The binder covers a polar stretch of helices and loops, rich in arginine and asparagine and dotted with acidic side chains, on an XRE family transcriptional regulator from Streptomycetaceae. All structures and binding effects here are computational predictions, with no experimental measurement behind them.

Target sequence: MTKLPQNSILKRLSETGYSDARIADMYGATPQAVNARLVAMGLRRYRQKVTGILERAWPTSETGRGDFVNLNRYRDLCCFLRWRLGDPDMTANQVRGAKRFERTVRERNSVLDFQPEADEPWLFVPRIESDGRMVIRWPQGRELPEGELRAALDLPEEPQE

Starting minibinder, 92 residues: MDDLERAVLERLDQREAGYEESDEEYAEAVAAMRRAVERLIALAREHPELASIYVEGLQELLEELDDPAPYELDEILESIRYYVDKAERALR

Folding the sequences together gives this model.
């Protein structure tokens, strides 16, 4: 029933840079089916971990985060978190985004805050004592993640290469 | 410049479905998107209240247009659309 190729072929197409829509078109499938296969292969698990962290901070049902995920500062935050988690599948532009995000946090002594009702929903604000080493303003009263996910939220001691 | 901007956005909408544009078409899309962001920056600078809010974010977006992968263009386009909409609402 599946129209998509073997996992090894699908992985190579994705790594070559074909979009899910393009791969789907090549095989008469849907982009959703391509994504599902890549997720099942573990090739997108880091994006799921990042989404999990950010959903805990800013739950879509309570904050409307989902309406603002296509903005460049949010995408850079996601790239930073993927990079901190060791995602092996980042493009050069995504790595530049992670580095751009880290530079702003470090050089301006700032954190990213989410203000969905403001003119700029993703705003770098001055770090305060309660931020510690985190790169975002974690909302009061929300439970922080543990382990590697918690560590990914912290600015590393030295700039990453 | 309104006609050029409209043509750029229409062309980018057509490319959302596909990654394998020719090298020439890719270069044209990146250049057009860069010009759109540069014009948004110029527009924001004409209005000091917009400049204080948006110019920095637009400059970051302009950096993203420095050699993006072809499949990243649709994400960048969505950011551009957001700023276009915000600027239009703010200037009404």
């Amino acid at each position: 029933m599946t129209k998509l190729p073997q996992n090894s072929i699908l992985k190579r197409l994705s790594e070559t840079g074909y979009s899910d829509a393009r791969i789907a078109d090549m095989y008469g499938a849907t982009p959703q089916a391509v994504n599902a296969r890549l997720v099942a292969m573990g090739l997108r698990r880091y994006r799921q971990k990042v989404t999990g962290i950010l959903e805990r901070a800013w739950p879509t049902s309570e904050t409307g985060r989902g309406d603002f995920v296509n903005l460049n500062r949010y995408r850079d935050l996601c790239c930073f978190l993927r990079w901190r988690l060791g995602d092996p599948d980042m493009t050069a532009n995504q790595v530049r985004g992670a580095k751009r995000f880290e530079r702003t946090v470090r050089e301006r002594n700032s954190v990213l805050d989410f203000q969905p009702e403001a003119d700029e929903p993703w705003l770098f604000v001055p770090r305060i004592e309660s931020d510690g080493r985190m790169v975002i303003r974690w909302p009061q009263g929300r439970e922080l993640p543990e382990g590697e996910l918690r560590a990914a939220l912290d600015l590393p001691e030295e700039p990453q290469e | 410049m309104d006609d050029l901007e409209r043509a750029v956005l229409e062309r980018l909408d057509q490319r959302e479905a596909g990654y394998e544009e020719s090298d020439e078409e890719y270069a044209e899309a990146v250049a057009a998107m860069r010009r759109a962001v540069e014009r948004l920056i110029a527009l924001a600078r004409e209005h000091p209240e917009l400049a204080s809010i948006y110019v920095e974010g637009l400059q970051e977006l302009l950096e993203e247009l420095d050699d993006p992968a072809p499949y990243e263009l649709d994400e960048i386009l969505e950011s551009i659309r957001y700023y276009v909409d915000k600027a239009e609402r703010a200037l009404r």

Replacements are always in the binder, and each variant is made from, and compared with, the best design so far.

## Variant 1

Q: What does G57N do in helix 3?

A: Computed binding goes up, and G57N is carried forward. Glycine offers only a backbone hydrogen bond to target N72. Asparagine keeps it, lies against target R73 and hydrogen bonds to target R73 and E120. An amide can both accept and donate, which probably suits these oppositely charged neighbours. The binder shifts, giving up Y54's contacts with target D119 and E63's salt bridge to target R103.

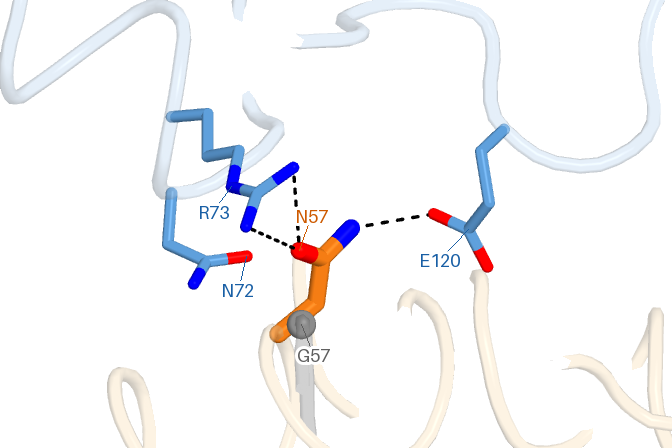
G57N beside target N72, R73 and E120, with the old side chain gray, the new one orange and target residues blue. Here and below, any dashes link polar atoms that lie close in one sampled model; some don't hold up in repeat predictions, and the text doesn't count them.

## Variant 2

Q: How does E21D/D66N/I76D/S79L fare, across the loops and helix 4?

A: It is predicted to be severely damaging, and the binder cannot be placed reliably. Beforehand, S79 hydrogen bonds to target R75 and the backbone of target N70 and N72, which a leucine side chain cannot do. That is one plausible cause, but D66, whose backbone bonds to target R96, changes too, as do the more peripheral E21 and I76.

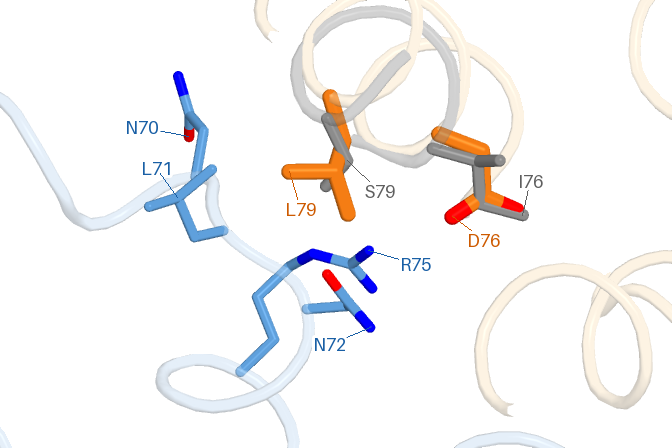
S79L and I76D, overlaid on the earlier pose, near target N70, L71, N72 and R75.

## Variant 3

Q: What follows from E46R in helix 2?

A: The charge reversal is predicted to be tolerated, with no clear gain, so E46 stays. Neither side chain makes lasting contact with the target, which likely explains the indifference.

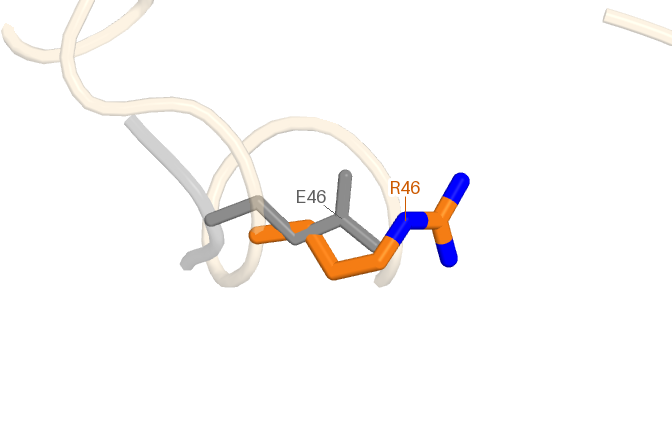
E46R, with no target residue close enough to draw.

## Variant 4

Q: What does E16A/S22G/E72Q/E78S do, spanning helix 1, a loop and helix 4?

A: Computed binding goes up sharply, and all four replacements join G57N. Positions 16 and 22 engage the target neither before nor after. Q72 keeps glutamate's hydrogen bonds to target T91 and N93, and position 78 still rests on target N70. Elsewhere, backbone hydrogen bonds form from D66 to target N93 and from E75 to target R75, while S79 loses its bond to target N72.

Removing three negative charges may ease repulsion within this acidic binder, but the contacts do not clearly explain so large a gain, and no single replacement can be credited.

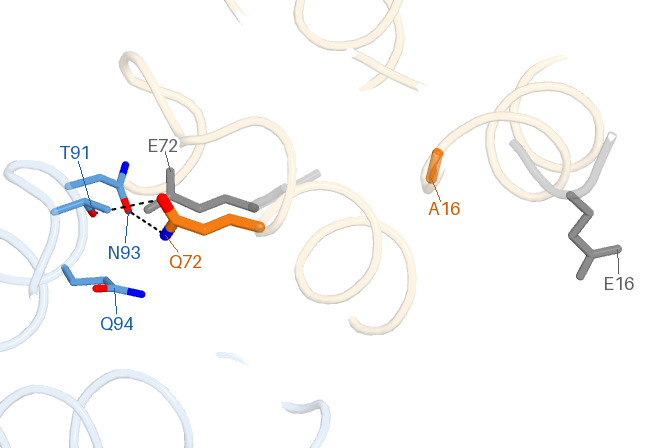
E72Q and E16A, shown with target T91, N93 and Q94.

## Variant 5

Q: How does L61R/E63R/E64D/Y71W fare in helices 3 and 4?

A: Computed binding goes down steeply, leaving no trustworthy arrangement of the complex. Previously, L61 rests on target N72, E63 and E64 form salt bridges to target R100 and R75, and Y71 lies against target G17 and T91. New arginines facing an arginine-rich surface probably cause repulsion, though the shorter acid and larger ring may contribute.

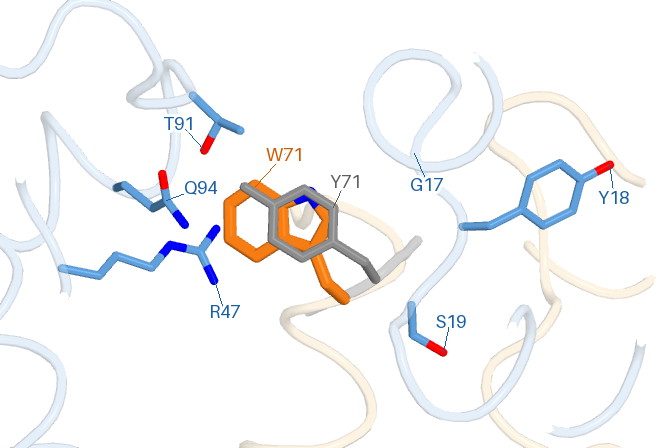
Y71W, overlaid on the earlier pose, near target G17, T91 and Q94.

## Variant 6

Q: What is the effect of S78N in helix 4?

A: Computed binding holds about level, and serine stays. Both residues lean on target N70, and the larger amide finds no hydrogen bond to the target, so it seems to add little.

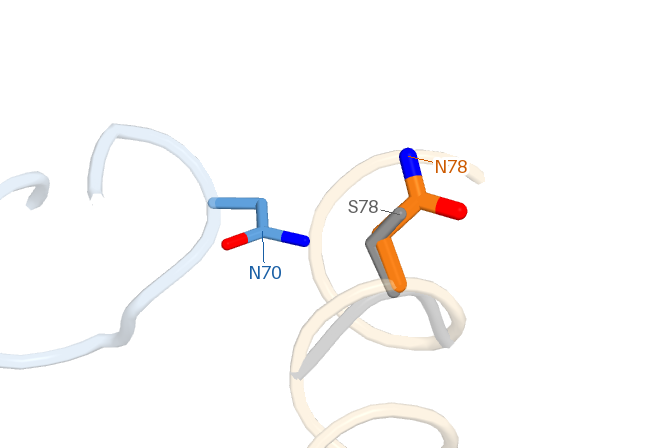
S78N beside target N70.

## Variant 7

Q: What happens with N57V in helix 3?

A: This is predicted to be highly damaging, with no dependable binding position. Valine's side chain cannot reproduce asparagine's hydrogen bonds to target R73 and E120. Since glycine also lacks them yet still docks, a branched, nonpolar group beside these charges probably carries an extra cost.

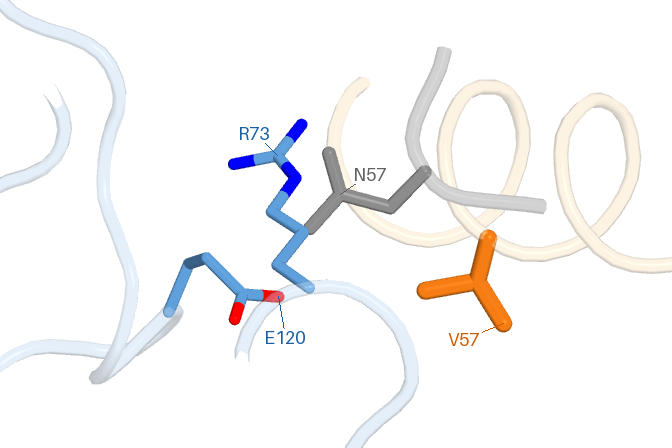
N57V beside target R73 and E120.

## Variant 8

Q: What does E64R/Y71W/D74E/I76T do in helices 3 and 4?

A: Computed binding goes down a long way. E64 pairs with target R75 while sitting near the like-charged target D76. R64 instead pairs with that aspartate and bonds to the backbone of target N72, but approaches the positive target R100. W71 keeps contact with target G17 and loses target T91 and Q94. E74 gains a hydrogen bond to target S19, and T76 loses isoleucine's faint contact with target R75. The new bonds apparently fail to offset the disruption, whose source is not isolated.

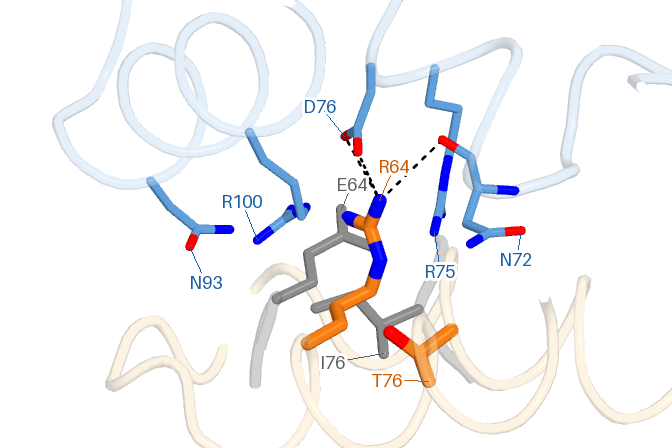
E64R and I76T with target N72, R75, D76 and R100.

## Variant 9

Q: How does Y71F fare in helix 4?

A: It is predicted to be tolerated, without displacing the best design so far. Phenylalanine stays against target T91 but loses the contact with target G17 and the hydrogen bond to target Q94. Tyrosine's hydroxyl therefore seems dispensable.

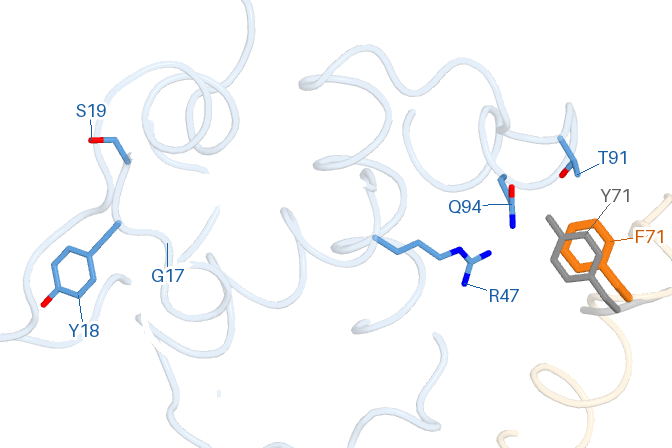
Y71F near target G17, T91 and Q94.

## Variant 10

Q: What follows from Y54R/N57G/S79L/Y83F, in a loop and helices 3 and 4?

A: The set is predicted to be very damaging, and its placement on the target is uncertain. It removes the side chain groups through which N57, S79 and Y83 hydrogen bond, along with the Y54 ring that rests on target E120 and L123. Three of these residues meet target E120, so the losses may compound.

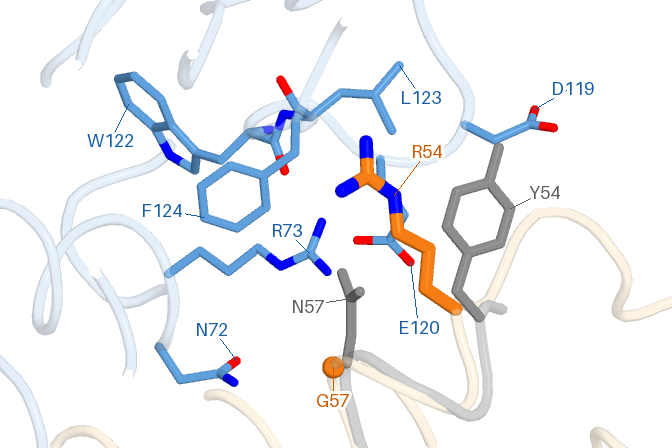
N57G and Y54R, overlaid on the earlier pose, near target N72, R73, E120 and L123.

## Variant 11

Q: What does E60Y do in helix 3?

A: Computed binding goes down sharply. E60 forms a salt bridge with target R73 and lies against target R100. Tyrosine hydrogen bonds to target D76 and touches a wider patch, including target F101, T104 and F124, but the binder sits differently. Losing the charge pair and accommodating the ring probably cost more than the added contacts return.

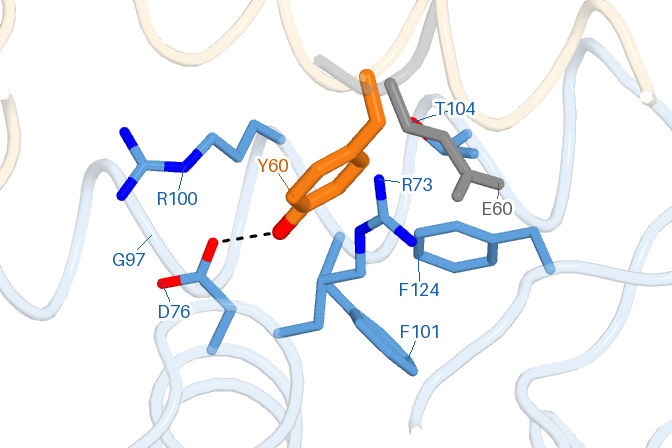
E60Y, with the old binder overlaid on the new pose, near target R73, D76, R100 and F101.

## Variant 12

Q: What is the effect of S79H in helix 4?

A: Histidine is predicted to be strongly damaging, and no convincing complex emerges. Serine's small hydroxyl bonds to target R75 and the backbone of target N70. A ring probably cannot fit so close to the target chain, which also agrees with both variants containing S79L.

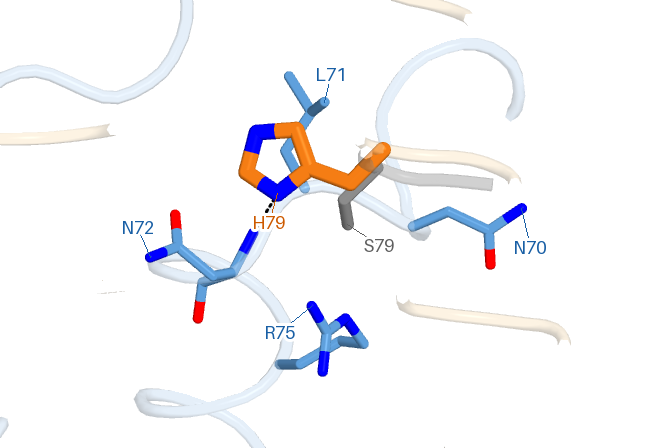
S79H near target N70, L71, N72 and R75.

## Variant 13

Q: What happens with S78A in helix 4?

A: Computed binding is essentially unchanged, so serine remains. Alanine touches target N70 as serine and asparagine do, suggesting that this contact needs no polar group.

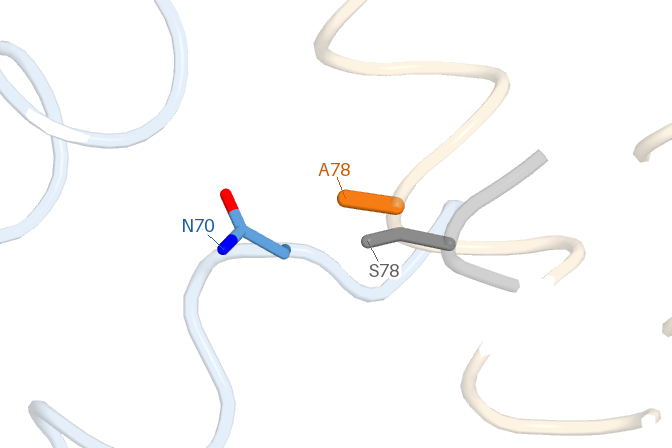
S78A beside target N70.

## Variant 14

Q: How does Y71K fare in helix 4?

A: Lysine is predicted to be tolerated, but is not adopted. It keeps contact with target G17, loses target T91 and Q94, and comes near the positive target R47, while binder A69 picks up contact with target T91. Even the aromatic ring appears optional here.

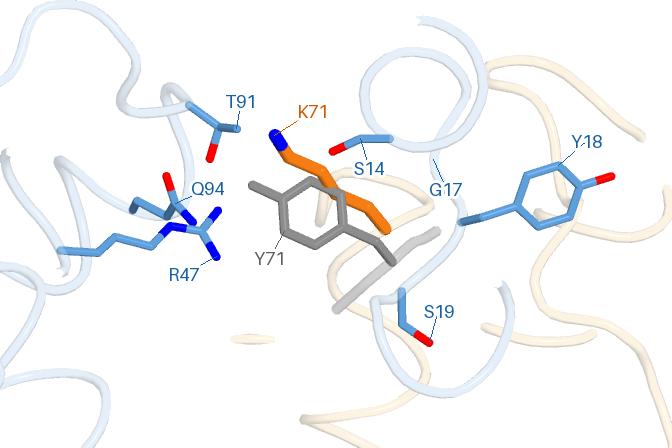
Y71K near target G17, R47, T91 and Q94.

## Variant 15

Q: What does D66Y/D67P/Y82R/Y83F do in a loop and helix 4?

A: Computed binding goes down heavily, with no reliable structure of the complex to inspect. Beforehand, D66's backbone bonds to target N93 and R96, which D67 only grazes, while Y82 rests on target L71 and Y83 bonds to target E120. Proline may distort the loop, arginine puts charge at a nonpolar contact, and phenylalanine lacks the bonding hydroxyl. Their shares cannot be separated.

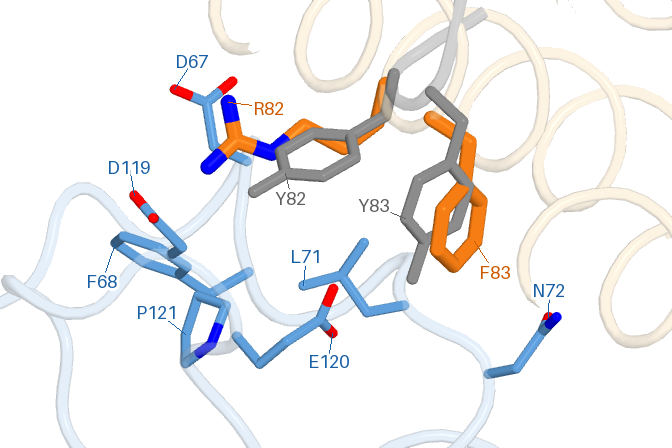
Y82R and Y83F, overlaid on the earlier pose, near target L71, E120 and P121.

## Variant 16

Q: What follows from A17R/E20R/Y54Q/A69T, in helix 1 and the loops?

A: The combination is predicted to be damaging and is set aside. Q54 trades tyrosine's packing against target E120 and L123 for a hydrogen bond to target R73, which loses its bonds to binder E56 and N57. Competition for that arginine may outweigh R17's new backbone bond to target R22 and T69's closer contact with target T91. Position 20 stays unengaged, and no replacement is tested alone.

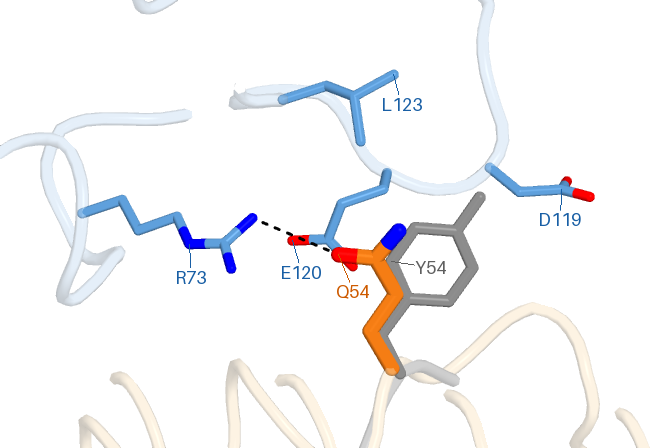
Y54Q near target R73, D119, E120 and L123.

## What the predictions favor

The best design overall is variant 4, carrying E16A/S22G/G57N/E72Q/E78S, with a confidently modelled interface and computed binding far above the start.

Final sequence: MDDLERAVLERLDQRAAGYEEGDEEYAEAVAAMRRAVERLIALAREHPELASIYVENLQELLEELDDPAPYQLDEILSSIRYYVDKAERALR

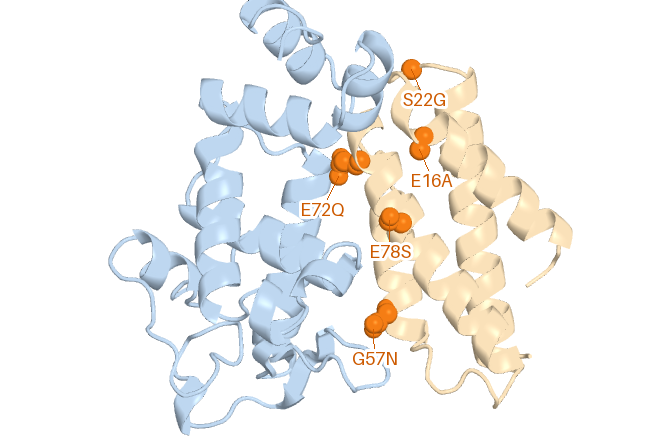
The final complex, with the target pale blue, the binder pale orange and side chains that differ from the start as orange spheres.

The predictions favor a largely polar interface on binder helices 3 and 4. Single replacements give the clearest guidance: an amide at 57 for target R73 and E120, an acid at 60 for target R73, and a small hydroxyl at 79 for target N70 and R75.

Contacts and combined replacements suggest, less firmly, keeping acids at binder 56, 63 and 64 opposite the target's arginines, and tyrosines at 54, 82 and 83 around target L71, E120 and L123. They also support preserving the loop backbone at binder 66 and using neutral residues at 72 and 78, though these last arrive only as part of a group.

Binder positions 46, 71 and 78 leave room for variation. The predictions disfavor valine at 57, bulk at 60 or 79, and combinations that turn helix 3's acids into positive charges.